The target is protein adenylyltransferase.

Target sequence: MSVQIDIPKEKISEFCKKHGINKLMLFGSVLRSDFSEESDVDILVEFDSESIPTYFELSAMQDELSSILGRKVDLRTPNELSHYFRERVMTEAVVQYHAG

Starting minibinder sequence: SLEAFARALQAFMRRFPNIAPRSLKEYARFLERNGVDDDEEPDDEDGRIIKDFLRERGVSKRDFLREFKKLFRRMTIYEFDRLVQQ

Here is the predicted structure of the unmutated complex.
Amino acid sequence: MSVQIDIPKEKISEFCKKHGINKLMLFGSVLRSDFSEESDVDILVEFDSESIPTYFELSAMQDELSSILGRKVDLRTPNELSHYFRERVMTEAVVQYHAG
Amino acid sequence: SLEAFARALQAFMRRFPNIAPRSLKEYARFLERNGVDDDEEPDDEDGRIIKDFLRERGVSKRDFLREFKKLFRRMTIYEFDRLVQQ
């Protein structure tokens, strides 16, 4: 699997620091060759324990990431994945940012 | 009340476990665009299921939008998830 889009690393790092994100990962079709111009970018984030957002704040972060990437982003946390396939998704996800 | 609404959401998520919390947000946005008094049908299946459930439970579109926004703004994602038994 390989990332099918260019990731603006500095902007993503600034975004993660701003929102207390410890880890930001890509998953889903953006890692596959069937990714298209019409595909959403699936992103997983893990928050610092002192920075847990509301769903309203998460929705705003999704819109901000969409602006940064110039594509529609589907922003999720690991808890939003079903227990059925969460481990597989987490194993296949490609880390783009990890706090220090 | 917010607590009564939270119980309705719990019942919804138990009955429709494959519908993600974001579908509720998308339905709320649909209501904002089209107005709570509009009879227009949502284009997506999840939206139709939510609409039918709210009608069955006697929850008005206006009450849904008001109470959903309170939960969405007041609870962390983890608190919300525990409430609805994700």

Every structure here is predicted, and every effect on binding is computed rather than measured.

Carrying K25→H in its second helix, the binder is predicted to attach to the target more firmly. The lysine only grazes target S59 and Q62, whereas the histidine rests against target Y55 and F56, suggesting that a flat ring suits this aromatic patch. Nearby, binder R22 gains contact with target Y55 and a hydrogen bond to target Q62, and binder Y78 reaches target N79. Binder F72 loses its contact with target Y55 and its backbone hydrogen bond to target F56. This candidate becomes the current lead.

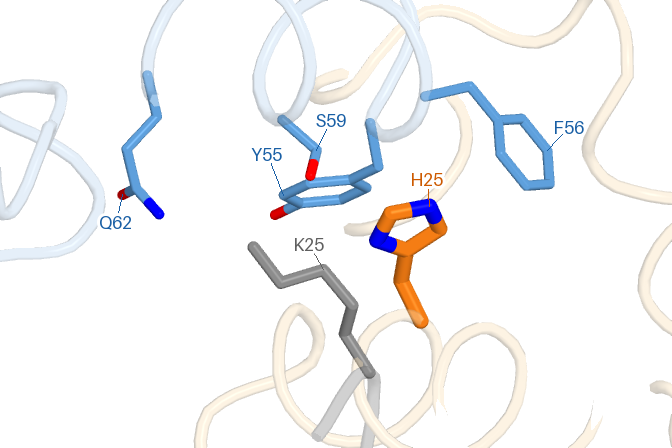
Binder K25→H beside target Y55, F56, S59 and Q62, with the old side chain in gray, the new one in orange and target residues in blue. The close-ups each come from a single predicted structure, whose polar contacts are dashed; a bond that most other predictions lack is treated as absent in the text.

With F68→Y in the fourth helix, predicted affinity rises sharply. Both rings lie against target F56, and the added hydroxyl has no evident partner on the target. The hydrogen bond to target S59 passes from binder R29 to H25, which may help, though it hardly explains so large a gain. The substitution joins the current lead.

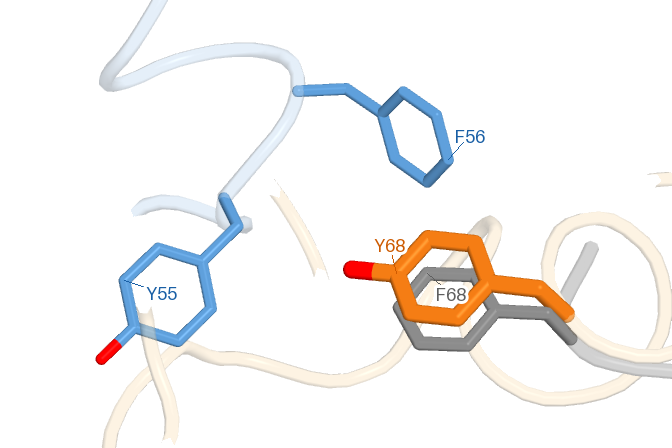
Binder F68→Y beside target Y55 and F56.

Checked in silico, R29→M in the second helix looks like a wash. Arginine touches target S59 and forms a salt bridge with target D63, while methionine settles against target F56. The new hydrophobic contact plausibly offsets the lost charge pair. The current lead keeps R29.

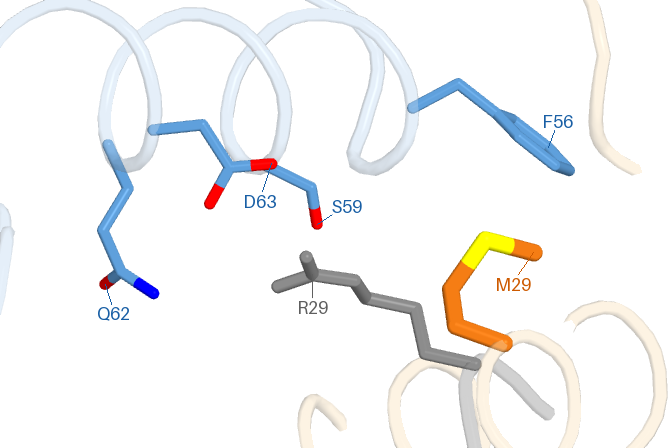
Binder R29→M with target F56, S59, Q62 and D63.

With E26→K in its second helix, the binder is expected to hold less firmly. Glutamate only brushes target S59, and lysine finds no lasting partner. The charge reversal may matter, but the contacts do not explain the loss. E26 stays.

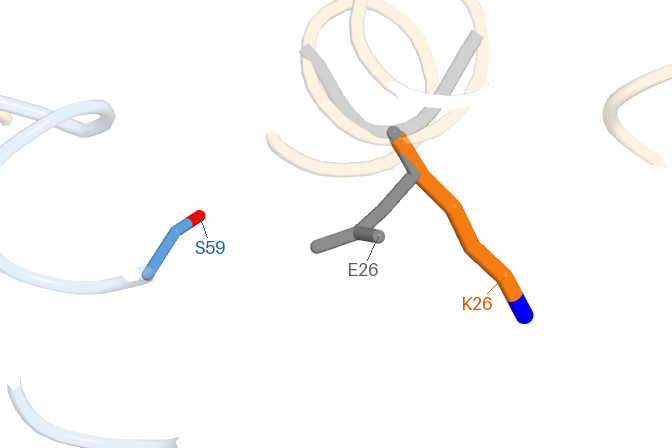
Binder E26→K near target S59.

For D81→V in the fifth helix, computed affinity drops steeply. Aspartate sits against target Y55 and hydrogen-bonds to it. Valine's side chain cannot make that bond and scarcely reaches the ring, and binder I77 also loses its packing against target P53. A polar partner for the tyrosine seems important, and D81 is retained.

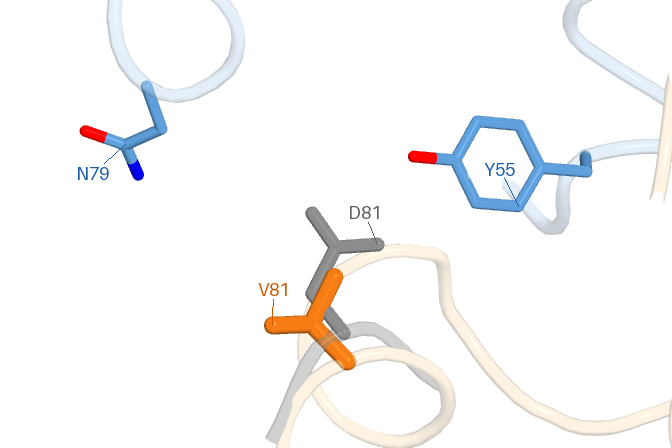
Binder D81→V beside target Y55 and N79.

In the model, R74→L, in the loop between the fourth and fifth helices, looks like a major downgrade. Arginine makes only glancing contact with target T54, and leucine makes no consistent contact. So small a change at the interface leaves the result unexplained. The current lead is unchanged.

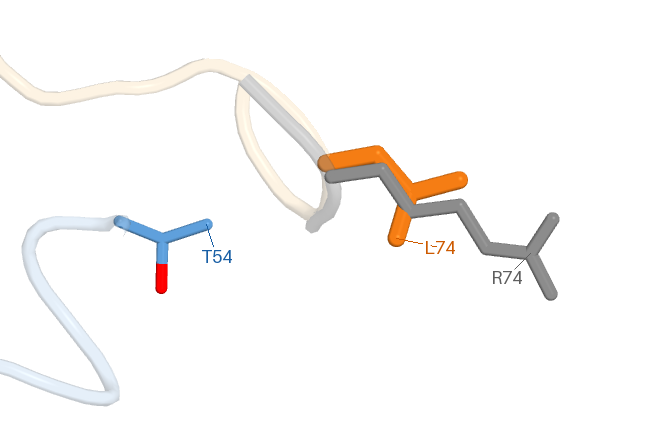
Binder R74→L near target T54.

Carrying I77→H in its fifth helix, the binder is predicted to attach far less firmly. Isoleucine nestles against target P53, T54 and Y55, and its backbone hydrogen-bonds to that of P53. The histidine candidate cannot be placed reliably on the target, perhaps because a polar ring fits poorly where a branched hydrocarbon sat. I77 stays.

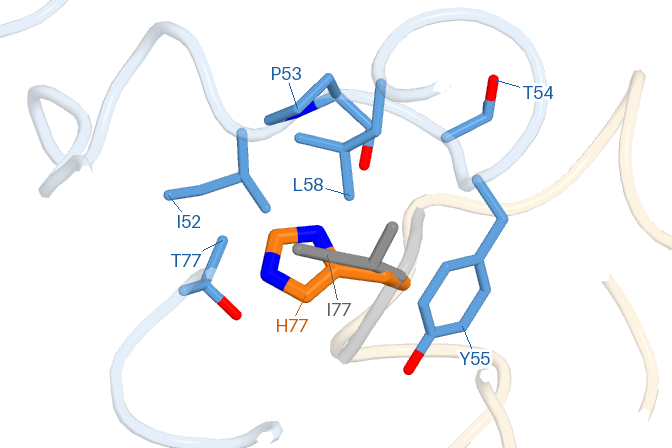
Binder I77→H among target I52, P53, T54, Y55, L58 and T77.

With R22→K in the second helix, predicted affinity falls a long way. Arginine lies against target Y55, hydrogen-bonds to target Q62 and the L75 backbone, and pairs with target E80. Lysine keeps both hydrogen bonds but leaves Y55 and pairs with target D74 instead, close to the positive charge of target R76. Binder H25 also loses its hold on target Y55, although binder P21 and F72 gain contact there. Arginine's longer reach and broad charged tip probably span this site better, and it is retained.

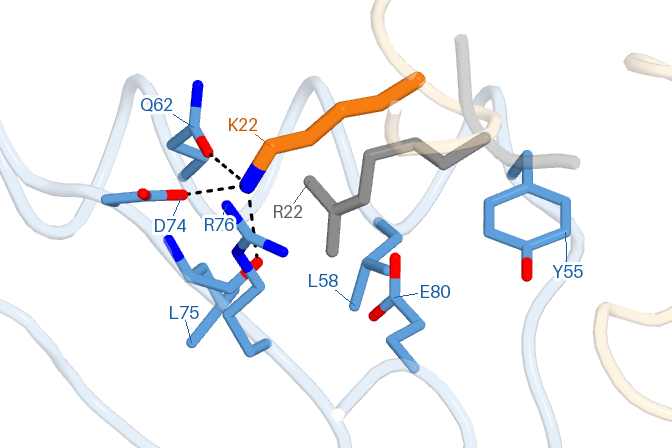
Binder R22→K among target Y55, Q62, D74, L75, R76 and E80.

Assessed computationally, T76→Y in the loop before the fifth helix looks much worse. Threonine rests against target I52, while the tyrosine candidate has no dependable bound arrangement. The large ring may be too bulky for this spot. The current lead keeps T76.

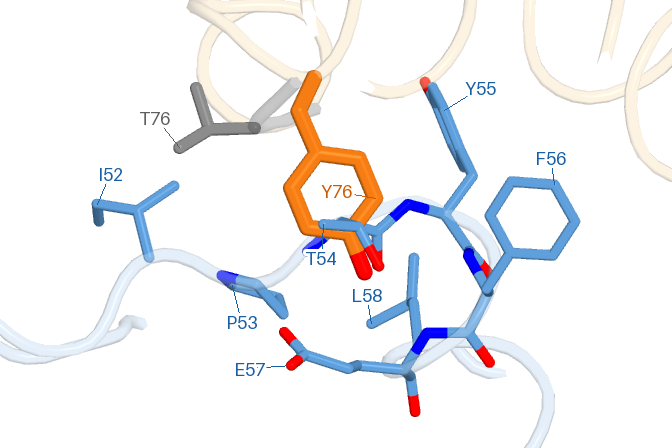
Binder T76→Y, laid onto the earlier design's pose, beside target residues I52 through L58.

Bearing F72→K in its fourth helix, the binder is expected to hold much less firmly. In the current lead, phenylalanine only skims target F56, yet with lysine the model cannot settle on a trustworthy complex. A charge may be unwelcome beside this aromatic surface. The candidate is set aside.

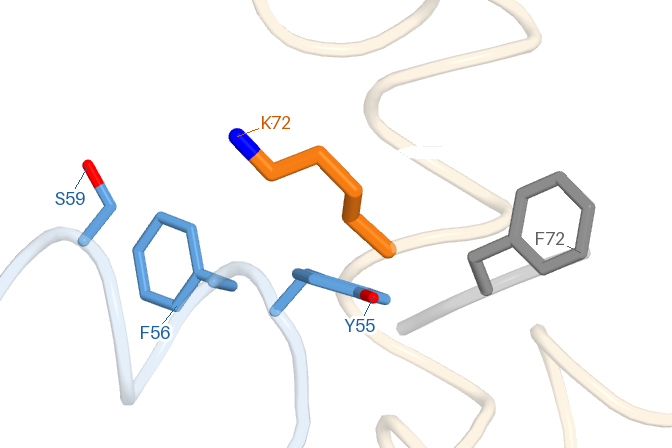
Binder F72→K beside target Y55, F56 and S59.

For H25→F in the second helix, computed affinity goes down. Both rings contact target Y55 and F56, but histidine also hydrogen-bonds to the target's Y55 backbone and to S59. Phenylalanine's ring can do neither, and the salt bridge from binder R29 to target D63 disappears too. Packing seems to supply only part of what histidine offers, and H25 stays.

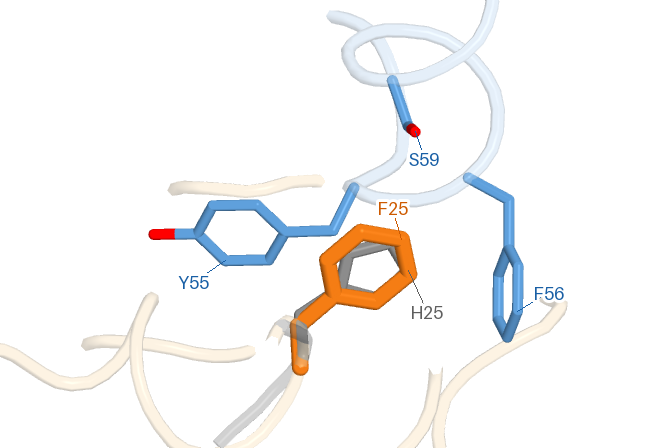
Binder H25→F with target Y55, F56 and S59.

Checked in silico, the loop substitution R74→Y looks like a downgrade. Tyrosine, like arginine, merely brushes target T54. It costs less than leucine, but the contacts account for neither loss. R74 remains.

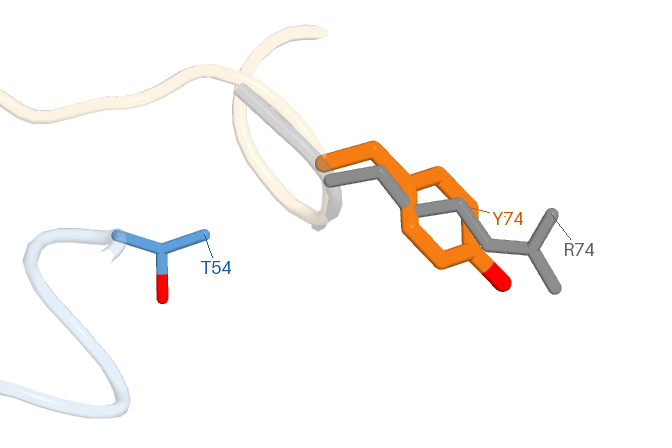
Binder R74→Y near target T54.

Carrying R74→T at the same position, the binder is predicted to attach far less firmly. The faint contact with target T54 persists, while binder R29 slips away from target S59. Since aliphatic, aromatic and small polar replacements all fare worse, arginine may contribute through its charge or the loop's shape, though the contacts establish neither. The current lead stands.

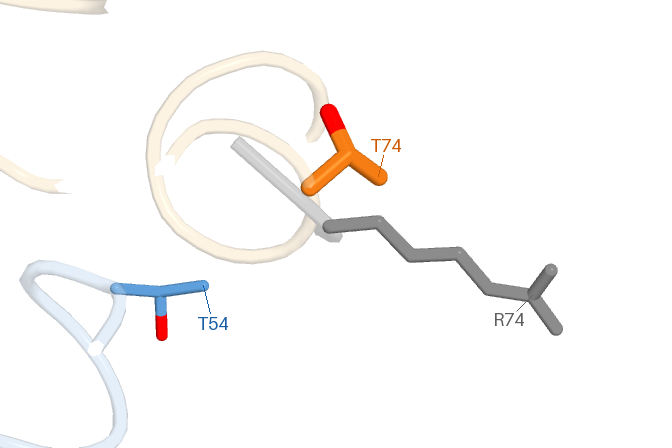
Binder R74→T near target T54.

With F72→I in the fourth helix, predicted affinity declines. Isoleucine presses against target F56, which phenylalanine only skims, but binder Y68 loses its own contact with that ring. The branched side chain may be crowding out a more useful neighbour. The substitution is not taken forward.

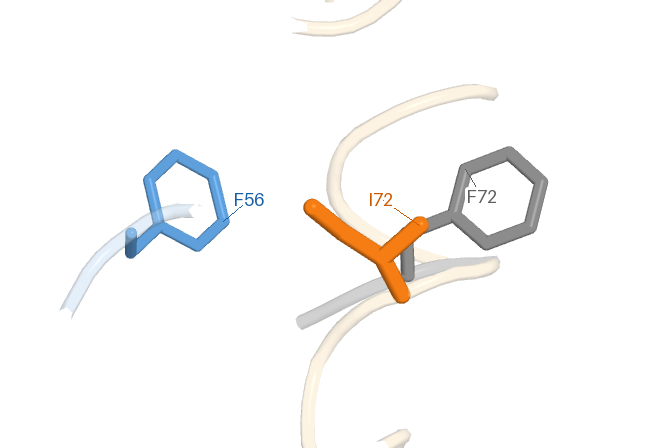
Binder F72→I beside target F56.

In the model, H25→I in the second helix looks like a severe downgrade. Isoleucine still touches target Y55 but gives up target F56 and both of histidine's hydrogen bonds. Its neighbours shift too: binder R22 leaves target Y55 and gains a salt bridge to target D74, while binder F72 moves against target Y55 and F56. Alongside the milder loss with phenylalanine, this suggests that both a flat ring and hydrogen bonding count here. H25 is kept.

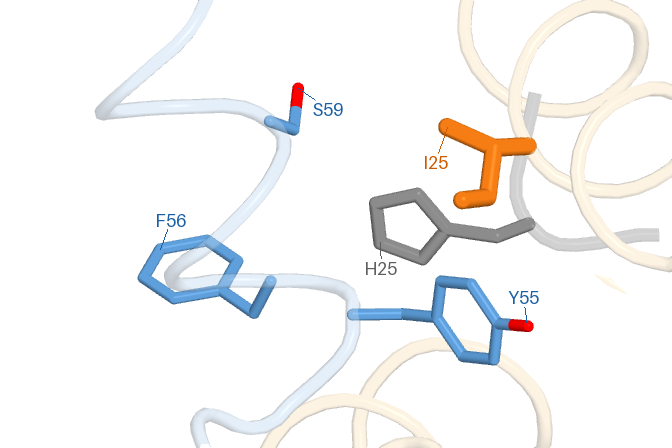
Binder H25→I with target Y55, F56 and S59.

Bearing R29→N in its second helix, the binder is expected to hold much less firmly. The shorter, neutral asparagine loses arginine's salt bridge to target D63 and hardly reaches target S59. Unlike methionine, it gains nothing at target F56 in return, so this position seems to need a side chain long enough to find a partner. R29 stays.

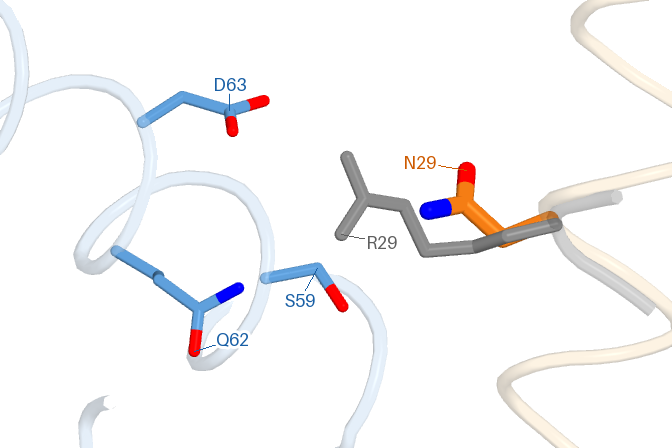
Binder R29→N near target S59, Q62 and D63.

For F72→A in the fourth helix, computed affinity goes up. Phenylalanine only grazes target F56, and alanine makes similarly faint contact with target T54 and F56, so no substantial new interaction explains the gain. Given the losses with lysine and isoleucine, a small, uncharged side chain that favors a helix may simply leave its neighbours more room to fit. This candidate becomes the current lead.

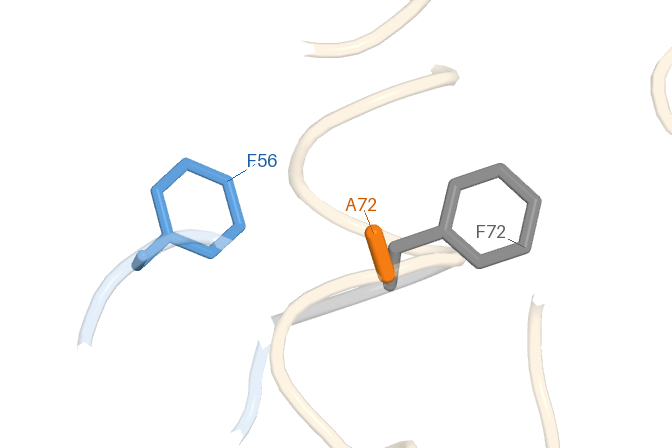
Binder F72→A beside target F56.

Assessed computationally, P21→Y in the second helix looks much worse. Proline just brushes target Y55, while tyrosine lies against it. However, binder R22 loses its contact with that residue, and binder H25 loses its hydrogen bond to the Y55 backbone. New links from binder R22 to target D74 and from binder R29 to target S59 apparently fail to compensate for the disruption. The current lead keeps P21.

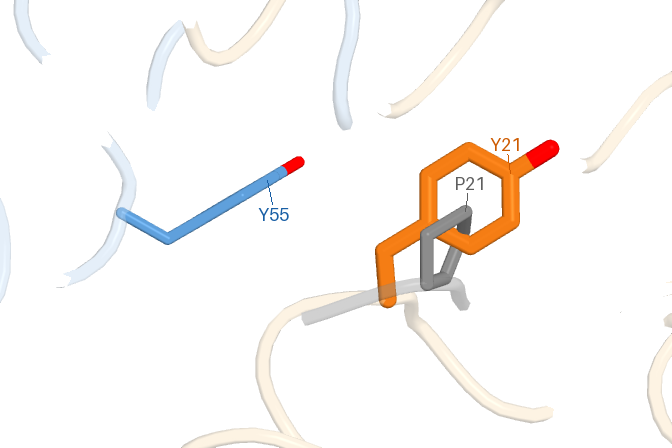
Binder P21→Y beside target Y55.

Carrying Y78→E in its fifth helix, the binder is predicted to attach about as firmly as before. Tyrosine touches target I52 and N79, while glutamate keeps only I52. Neither the ring nor the N79 contact appears essential, but with nothing gained, Y78 remains.

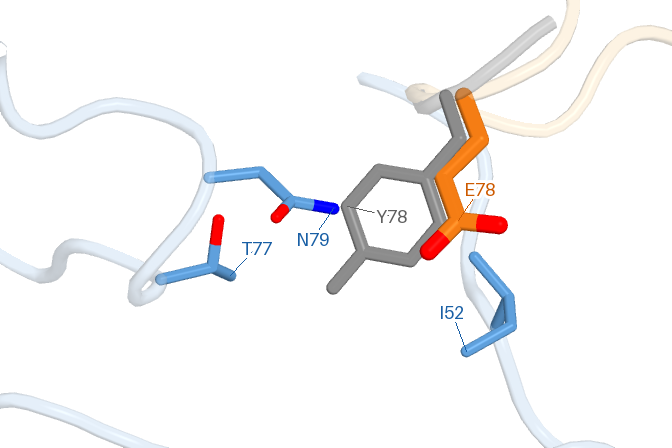
Binder Y78→E near target I52, T77 and N79.

The best design overall combines K25→H, F68→Y and F72→A. It is predicted to bind far better than the starting sequence, and its interface is modelled with confidence.

Final minibinder sequence: SLEAFARALQAFMRRFPNIAPRSLHEYARFLERNGVDDDEEPDDEDGRIIKDFLRERGVSKRDFLREYKKLARRMTIYEFDRLVQQ

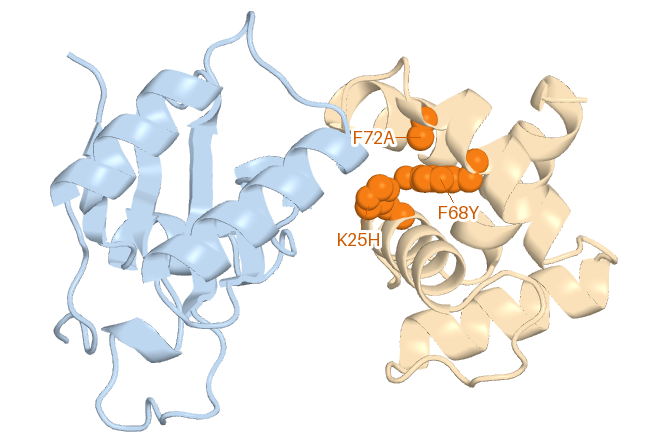
The whole final complex, with the target in pale blue, the binder in pale orange and the substituted side chains H25, Y68 and A72 as orange spheres.

The predictions favor a binder that surrounds target Y55 and F56 with close packing and well-placed hydrogen bonds. On the binder's second helix, this means arginine at 22 to reach target Y55, the L75 backbone and E80, and histidine at 25 to supply both a ring and hydrogen bonds. Position 29 does best with a long side chain, either arginine for target D63 or methionine for target F56. On the fourth helix, the preference is for tyrosine at 68, which joins binder K69 and R73 against target F56, and for a small alanine at 72.

In the binder's following loop and fifth helix, the predictions favor a compact threonine at 76 beside target I52, a hydrophobic isoleucine at 77 against target P53 through Y55, and aspartate at 81 to hydrogen-bond to target Y55, which binder F80 also touches. Position 78 accepts either tyrosine or glutamate. The models argue against large rings at 21 and 76, lysine or isoleucine at 72, a polar ring at 77, and trading the hydrogen bonds at 25 or 81 for hydrocarbon. They also favor keeping binder E26 and R74, which make little contact with the target yet outperform every replacement tried.